The target is a tetratricopeptide repeat protein from Helicobacter pylori.

Target sequence: AKGVQKDLKKALANFKRGCHLKDGASCVSLGYMYEAGMNVRQNEEEALNLYKKGCSLKEGSGCYNVAVMYYTGKGAPKDLDKATSYYKKGCALGFSGSCKILEVVGKKSDNLQDDAQNDTQDDTQ

Starting minibinder sequence: DEEEEEFKKAVNDFLEFIKEELKVLIKEYKKLAKKGPTEEIEKIKKLLKKVIKLFKKISKEDDIDVDALFELDVLLYQLQGKIIMARNAIAQ

Here is the predicted structure of the unmutated complex.
């Protein structure tokens, strides 16, 4: 039991160091630890911030994770526009899952909303 | 009905991507399970089964439920995270 807890503390410290040294993958891994509450108090807002940092450091999986969190409203209010933006960033960085899901969501939304809800377009004038 | 065919193709491409990711995650899970059965390994096993079950359900249905596709994506995201943490905790 003590050995397992020591290993988790080492993993946390290593990810913190890596993220501080601008390793985007370490930022993403640290973000997961905060989201899951692994050897830290669970904090979805901190997880989102760390995923954003990973994304800014060109880690495509970080962009993907940010997109999922905005889509589900975890760590921040649900925001489909921001989710879409981060899916696009992940896709541009080579995270193909972001590309695939973006195609599905974009085509579904275009088909259903353009015909059924014309009234919502006028609010922006 | 070209727009419906484009949508179905995008969904199939996404499901194929998920299938390939699941193959990788199953291999990672098996490596972790060999090193020791733990409470975390059992949680990963249960989540993996849930992901596979949902994947198969979506793959069988003619009507595409986008909310189910996003649920699958979220579950896969959670599974990946649990596997990464378990791997790092064991591998030292």
């Amino acid at each position: 039991a003590k050995g397992v807890q020591k290993d988790l503390k080492k993993a946390l410290a290593n990810f913190k160091r890596g993220c501080h040294l601008k390793d985007g993958a370490s930022c993403v891994s640290l973000g997961y630890m905060y989201e899951a509450g692994m050897n830290v108090r669970q904090n979805e807002e901190e997880a989102l911030n760390l995923y954003k940092k990973g994304c800014s450091l060109k880690e495509g999986s970080g962009c993907y994770n940010v997109a999922v969190m905005y889509y589900t409203g975890k760590g921040a209010p649900k925001d489909l526009d921001k989710a879409t933006s981060y899916y696009k960033k992940g896709c541009a960085l080579g995270f193909s899952g972001s590309c695939k899901i973006l195609e599905v969501v974009g085509k579904k939304s275009d088909n259903l909303q353009d015909d059924a809800q014309n009234d919502t377009q006028d609010d922006t004038q | 009905d070209e727009e419906e065919e484009e949508f179905k193709k995008a969904v199939n491409d996404f499901l194929e991507f998920i299938k390939e990711e699941l193959k990788v995650l199953i291999k990672e899970y098996k490596k972790l399970a060999k090193k020791g059965p733990t409470e975390e390994i059992e949680k990963i096993k249960k989540l993996l089964k849930k992901v596979i079950k949902l994947f198969k359900k979506i793959s069988k249905e003619d009507d595409i439920d986008v909310d189910a596709l996003f649920e699958l994506d979220v579950l896969l995201y959670q599974l990946q995270g649990k596997i990464i943490m378990a791997r790092n905790a064991i591998a030292q």

The binding verdicts rest on predicted structures, so structures and outcomes alike are computed rather than measured.

## Candidate 1: position 85

Met85 to Glu on the binder draws a prediction of worse binding. In the parent sequence, meaning the best design so far, this helix 3 methionine lies against target Phe15, Ser29, Met33 and Met38. The variant cannot be placed reliably on the target. A plausible cause is the cost of stripping water from a carboxylate to set it on a largely nonpolar patch. Met85 stays.

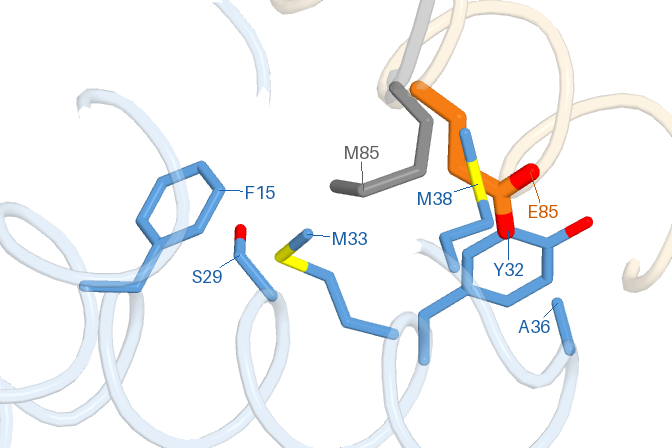
Met85 to Glu is overlaid on the parent's pose near target Phe15, Met33 and Met38, with the old side chain gray, the new one orange and target residues blue. Dashes in these pictures mark polar contacts in a single prediction; the text follows the consensus of the predictions, so the two can differ.

## Candidate 2: positions 7, 14 and 17

With Phe7 to Met, Phe14 to Met and Phe17 to Tyr, all in helix 1, the binder's predicted grip is about as tight as before. Met7 keeps target Lys107 and trades Lys108 for Val104, Met14 keeps target Lys100 and Ile101, and Tyr17 adds target Lys100 to Gly97. Binder Asp67 also gains a salt bridge to target Lys108. Large, mostly nonpolar replacements seem to do similar work, although opposing effects could cancel. None is kept.

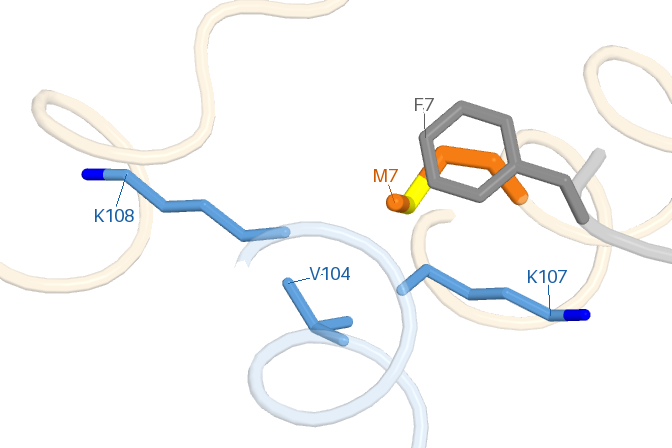
Phe7 to Met is shown beside target Val104, Lys107 and Lys108.

## Candidate 3: positions 4 and 92

The expected effect of Glu4 to Lys with Gln92 to Asn is that binding gets neither stronger nor weaker. Neither original residue has a lasting partner on the target. Lys4, early in helix 1, only grazes target Asn111, while the terminal Asn92 brushes target Asp7, Ala11 and Asn14. Such glancing contacts probably bury too little surface to matter, and the parent sequence stands.

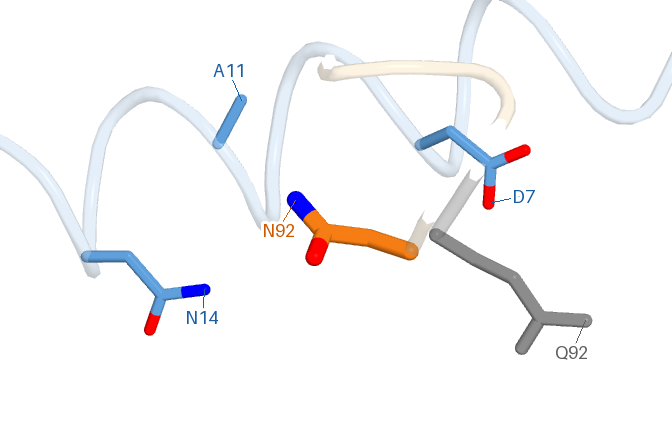
Gln92 to Asn is shown near target Asp7, Ala11 and Asn14.

## Candidate 4: positions 3 and 64

Carrying Glu3 to Gln and Ile64 to Leu on the binder, the modelled complex appears as stable as that of the parent sequence. Position 3, in helix 1, makes no persistent target contact in either form. The loop residue Ile64 skims target Lys108, and leucine gives up that marginal contact at no evident cost. Neither substitution is retained.

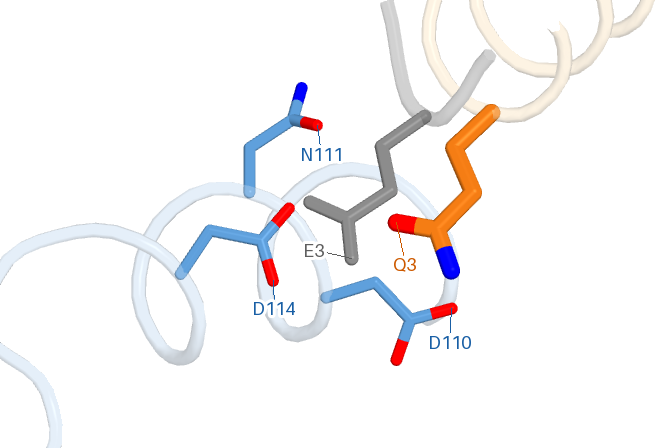
Glu3 to Gln is shown with target Asp110, Asn111 and Asp114.

## Candidate 5: positions 3, 81 and 82

Glu3 to Ala, Gly81 to Asn and Lys82 to Phe on the binder: predicted binding is up against the parent sequence. In helix 3, Gly81 hardly reaches target Tyr32, and Lys82 has no settled partner. Asn81 now rests on that tyrosine and hydrogen-bonds to target Asn65, while Phe82 meets target Tyr32 and Met38. Ala3 stays out of contact. The new hydrogen bond and aromatic packing are the likeliest sources of the gain, though their shares cannot be separated. All three substitutions carry forward.

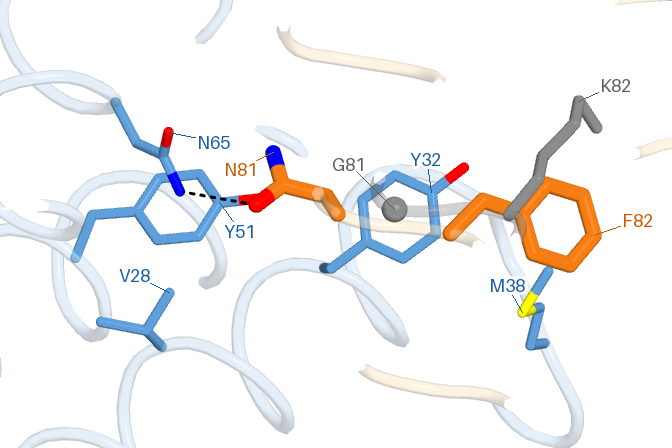
Gly81 to Asn and Lys82 to Phe are shown among target Tyr32, Met38 and Asn65.

## Candidate 6: positions 70 and 77

For Phe70 to Ile with Tyr77 to Glu, the computed call is worse binding. In helix 3 of the parent, Phe70 nestles among target Tyr71, Tyr87, Ile101 and Val105. Binder Tyr77 lies against target Tyr64, Asn65 and Val68 and hydrogen-bonds to Glu35. The variant yields no trustworthy bound arrangement. Losing both rings presumably removes much of the helix's support, and the pair is discarded.

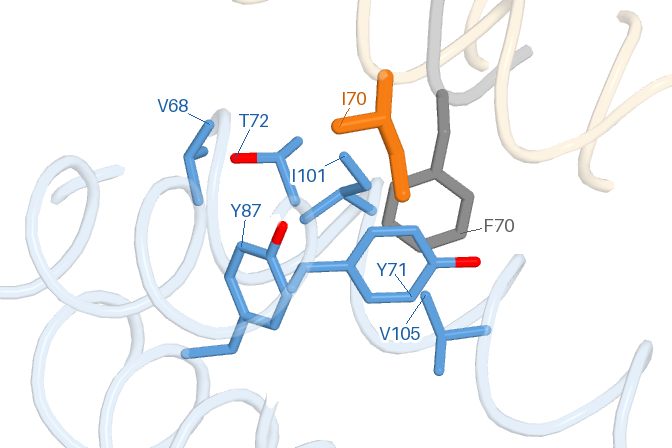
Phe70 to Ile is shown among target Tyr71, Tyr87, Ile101 and Val105.

## Candidate 7: position 7

The Phe7 to Leu variant's grip on the target is predicted to be tighter than before. Phenylalanine touches target Lys107 and Lys108, whereas leucine keeps only Lys107. In helix 3, however, binder Leu69 now reaches target Val104, and binder Asp73 reaches target Ile101. A smaller nonpolar side chain on helix 1 may let the other helix settle closer. Leu7 joins the parent sequence.

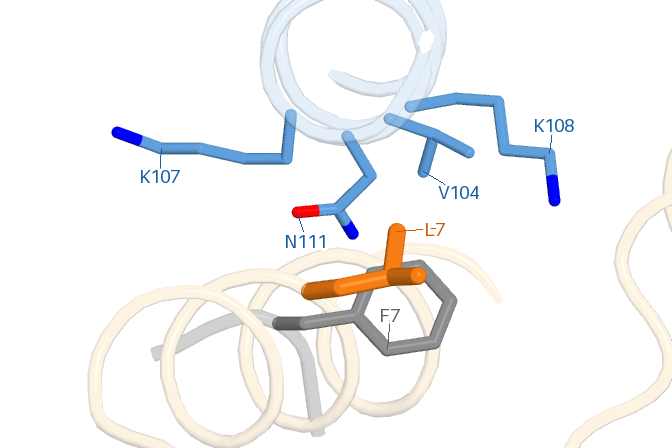
Phe7 to Leu is shown beside target Val104, Lys107, Lys108 and Asn111.

## Candidate 8: positions 1 and 85

The predicted effect of Asp1 to Ser with Met85 to Val is stronger binding. The binder's first residue has no stable target contact either way. Val85 keeps target Phe15, Met33 and Met38 while giving up the methionine's contacts with target Leu8 and Tyr32. Unlike glutamate, valine preserves the nonpolar match, and it has less flexibility to lose on binding than methionine. That may explain the gain, although neither substitution is tested alone. Both are kept.

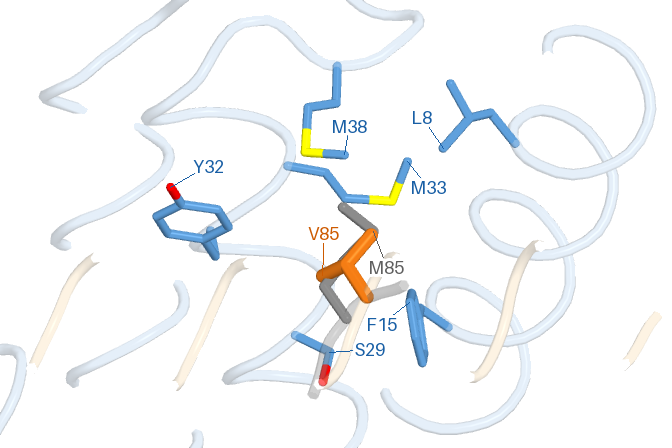
Met85 to Val is shown among target Leu8, Phe15, Tyr32, Met33 and Met38.

## Candidate 9: position 4

Carrying Glu4 to Lys on the binder, the modelled complex looks about as stable as the parent's. Both side chains merely brush target Asn111, and binder Asp73 slips off target Ile101 without evident penalty. As in candidate 3, the sign of the charge at this edge of helix 1 seems unimportant. Glu4 remains.

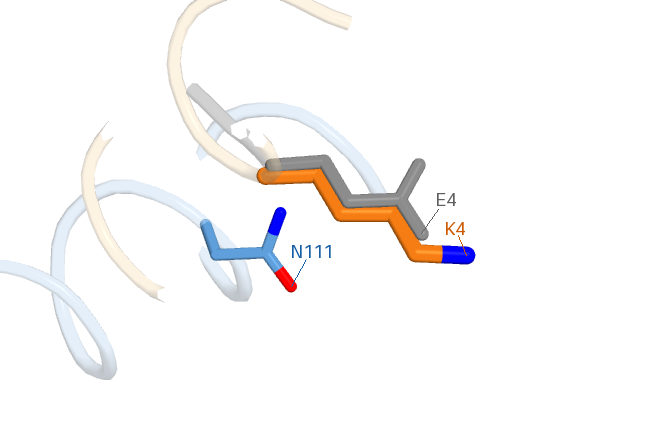
Glu4 to Lys is shown next to target Asn111.

## Candidate 10: position 38

Thr38 to Asn on the binder leaves predicted binding flat. This loop position leans on target Val4 before and after, so one small polar side chain apparently serves as well as the other. The parent sequence is unchanged.

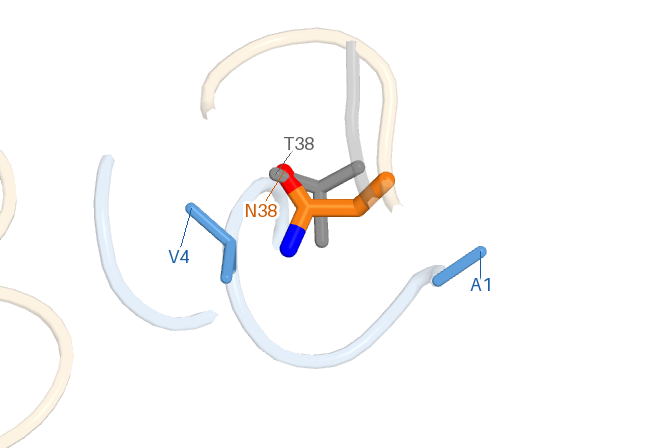
Thr38 to Asn is shown with target Ala1 and Val4.

## Candidate 11: position 14

For Phe14 to Pro, the computed verdict is far worse binding. Binder Phe14 covers target Lys100, Ile101 and Val104, while proline scarcely reaches Ile101. The binder shifts, its Leu7 leaving target Lys107 and Lys108 and its Ala10 leaving target Glu103. Proline lacks both the broad aromatic surface and the backbone NH needed for helical hydrogen bonding, so it probably distorts helix 1 as well as removing packing. Phe14 stays.

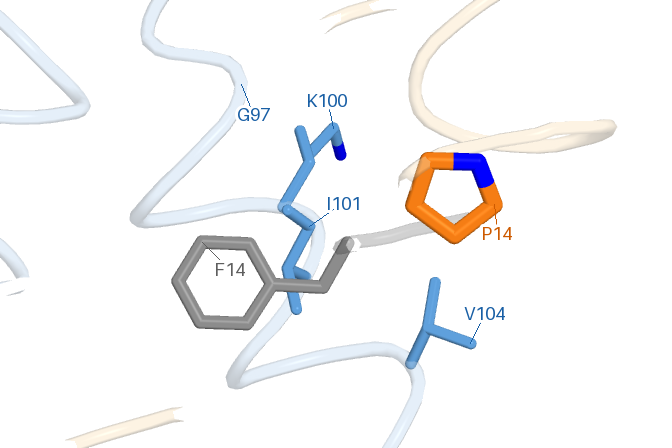
Phe14 to Pro is shown against target Lys100, Ile101 and Val104.

## Candidate 12: positions 10 and 88

With Ala10 to Gly and Asn88 to Tyr, the binder's modelled grip is looser than before. In helix 3, Tyr88 keeps target Phe15, adds Ala11 and hydrogen-bonds to Asn14. In helix 1, Gly10 only grazes target Glu103 and Val104, where alanine sits snugly, and binder Val11, Phe14 and Leu69 all lose that valine. Glycine's missing methyl group and poor helix propensity may outweigh the tyrosine's new contacts. Both substitutions are dropped.

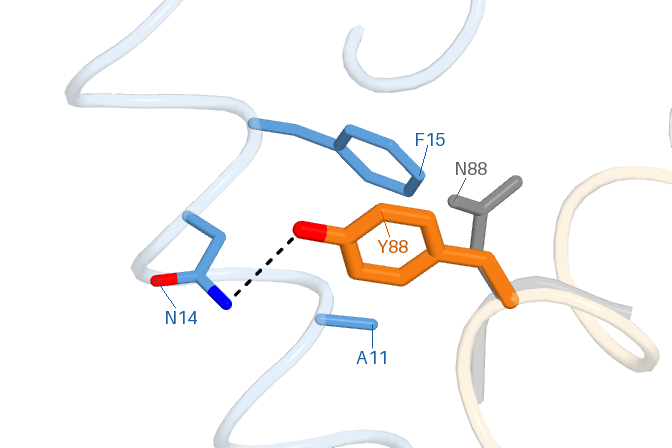
Asn88 to Tyr is shown beside target Ala11, Asn14 and Phe15.

## Candidate 13: positions 38, 78 and 84

Thr38 to Asn, Gln78 to Lys and Ile84 to Thr are together expected to make binding neither stronger nor weaker. The loop contact with target Val4 persists. In helix 3, positions 78 and 84 only skim target Tyr32 and Ser29, respectively, in either form. These sites seem peripheral enough to accept different chemistry, and the parent sequence stands.

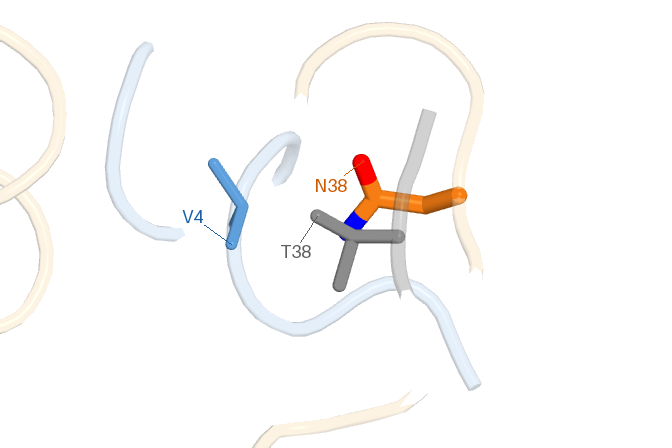
Thr38 to Asn is shown next to target Val4.

## Candidate 14: positions 7 and 40

Carrying Leu7 to Gln and Glu40 to Trp on the binder, the predicted complex appears less stable than the parent's. Leu7 here lies along target Lys107, Lys108 and Asn111, while glutamine retains just a faint contact with Asn111. Binder Val66 and Leu69 also lose target Val104. In helix 2, Trp40 adds target Met38 to Val4 and Leu8. A polar amide may suit the lysines' hydrocarbon stems poorly, though tryptophan could share the blame. Neither is kept.

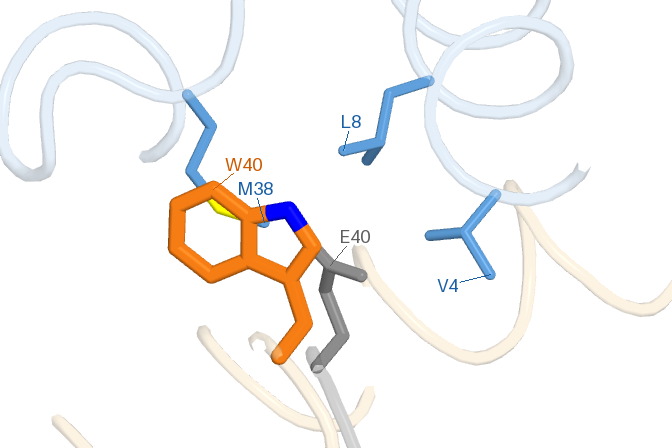
Glu40 to Trp is shown with target Val4, Leu8 and Met38.

## Candidate 15: positions 81, 82 and 84

Asn81 to Asp, Phe82 to Tyr and Ile84 to Asn in binder helix 3: predicted binding is sharply down. Asp81 stays on target Tyr32 but loses the hydrogen bond to Asn65. Tyr82 keeps target Met38 but exchanges Tyr32 for Ala36, and position 84 loses its light touch on target Ser29. The added charge and polarity may be costly to bury here, although no single substitution can be blamed. All three are rejected.

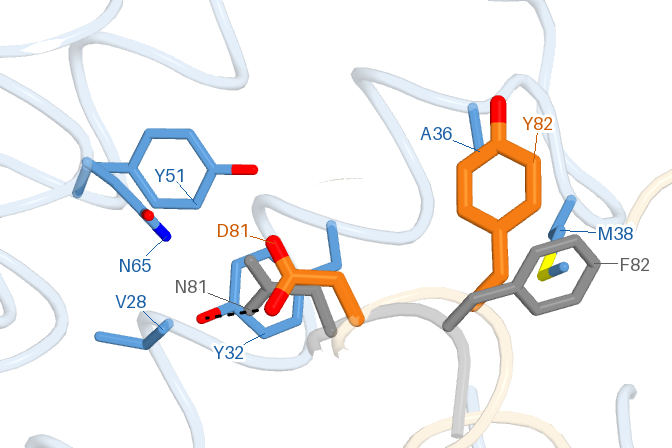
Asn81 to Asp and Phe82 to Tyr are shown among target Tyr32, Ala36, Met38 and Asn65.

## Candidate 16: positions 17 and 89

Phe17 to Met with Ala89 to Pro draws a prediction of much worse binding. Met17 keeps target Gly97 and Lys100 but loses Ser96. Ala89 sits against target Asp7 and Leu8, whereas proline meets Ala11 instead. Binder Ala10 and Phe14 also come away from target Val104. Proline may deform the end of helix 3, and the missing ring in helix 1 may add to the loss. The parent sequence is retained.

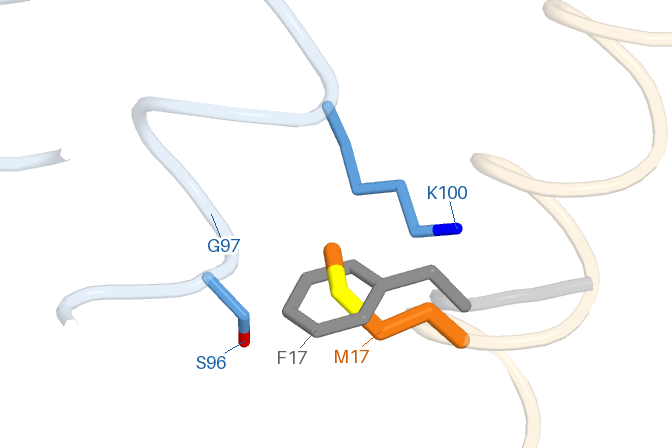
Phe17 to Met is shown beside target Ser96, Gly97 and Lys100.

## Candidate 17: positions 74 and 86

With Val74 to Ile and Ala86 to Glu in helix 3, the binder's computed grip is tighter than before. Ile74 keeps target Val68, and Glu86 brushes target Lys6, where alanine has no regular contact. Binder Asn88 gains target Ala11 and a hydrogen bond to Asn14. Binder Tyr77 gains target Phe95 but loses Val68 and its hydrogen bond to Glu35. The local contacts alone do not explain the gain, which may reflect a small reseating of the helix. Both substitutions carry forward.

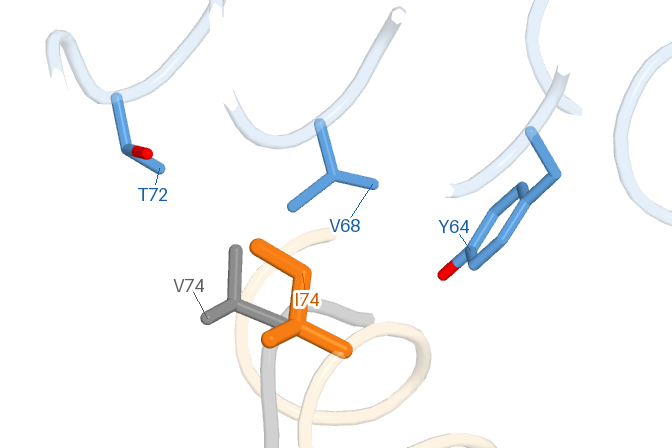
Val74 to Ile is shown near target Tyr64, Val68 and Thr72.

## Candidate 18: position 77

The expected effect of Tyr77 to Glu is that binding gets far weaker. The binder's tyrosine lies against target Tyr64 and Phe95. Glutamate keeps the first, loses the second and hydrogen-bonds to target Asn65, while binder Asn88 loses its bond to target Asn14. A new hydrogen bond apparently cannot pay for replacing a ring with a charge among aromatic neighbours, which may also partly explain candidate 6. Tyr77 stays.

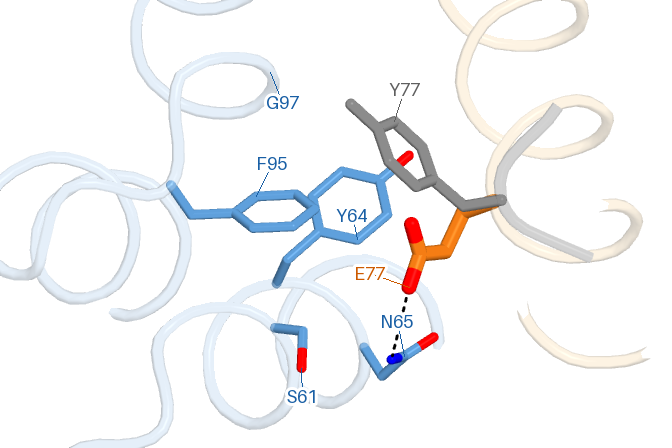
Tyr77 to Glu is shown among target Tyr64, Asn65 and Phe95.

## Candidate 19: positions 14, 40 and 77

Carrying Phe14 to Leu, Glu40 to Tyr and Tyr77 to Glu on the binder, the modelled complex appears far less stable than the parent's. Leu14 holds target Lys100 and Val104 but loses Ile101. Position 40 trades a salt bridge with target Lys6 for contact with Val4 and Leu8, and Glu77 again misses target Phe95. Since Tyr77 to Glu alone causes a large predicted loss, it could account for this one, leaving the other two unresolved. None is adopted.

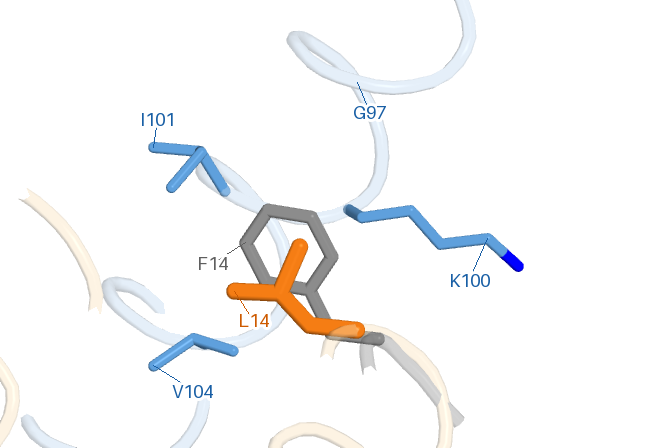
Phe14 to Leu is shown against target Lys100, Ile101 and Val104.

## The resulting design

Candidate 17 is the best overall and is predicted to bind far better than the starting design. It carries Asp1 to Ser, Glu3 to Ala, Phe7 to Leu, Val74 to Ile, Gly81 to Asn, Lys82 to Phe, Met85 to Val and Ala86 to Glu.

Final sequence: SEAEEELKKAVNDFLEFIKEELKVLIKEYKKLAKKGPTEEIEKIKKLLKKVIKLFKKISKEDDIDVDALFELDILLYQLQNFIIVERNAIAQ

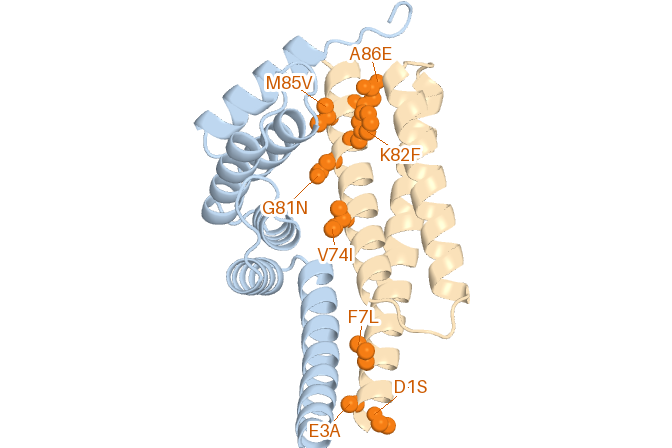
The final complex is shown with the target pale blue, the binder pale orange and the side chains that differ from the start as orange spheres.

## What the target asks of a binder

The predictions favor a largely nonpolar face built from binder helices 1 and 3. On helix 1, they prefer leucine to phenylalanine at position 7, beside target Lys107 and Lys108. They also favor keeping Ala10 against target Val104 and large, mostly nonpolar side chains at 14 and 17, along the target helix bearing Gly97, Lys100 and Ile101.

On helix 3, the favored design sets aromatic rings at 70, 77 and 82, against target Tyr71, Tyr64 and Tyr32 respectively, with the clearest evidence at 77. It places branched nonpolar residues at 74, on target Val68, and at 85, on target Phe15, Met33 and Met38. Neutral asparagines at 81 and 88 meet target Tyr32 and Asn14. Many of these preferences come from combined substitutions and are correspondingly less certain.

The predictions disfavor glutamate at binder position 77 or 85 and proline at 14. More tentatively, they count against proline at 89, glycine at 10 and added polarity at 7 or around 81 and 82. The substitutions tried at peripheral positions such as 4, 38, 64 and 92 leave predicted binding about the same.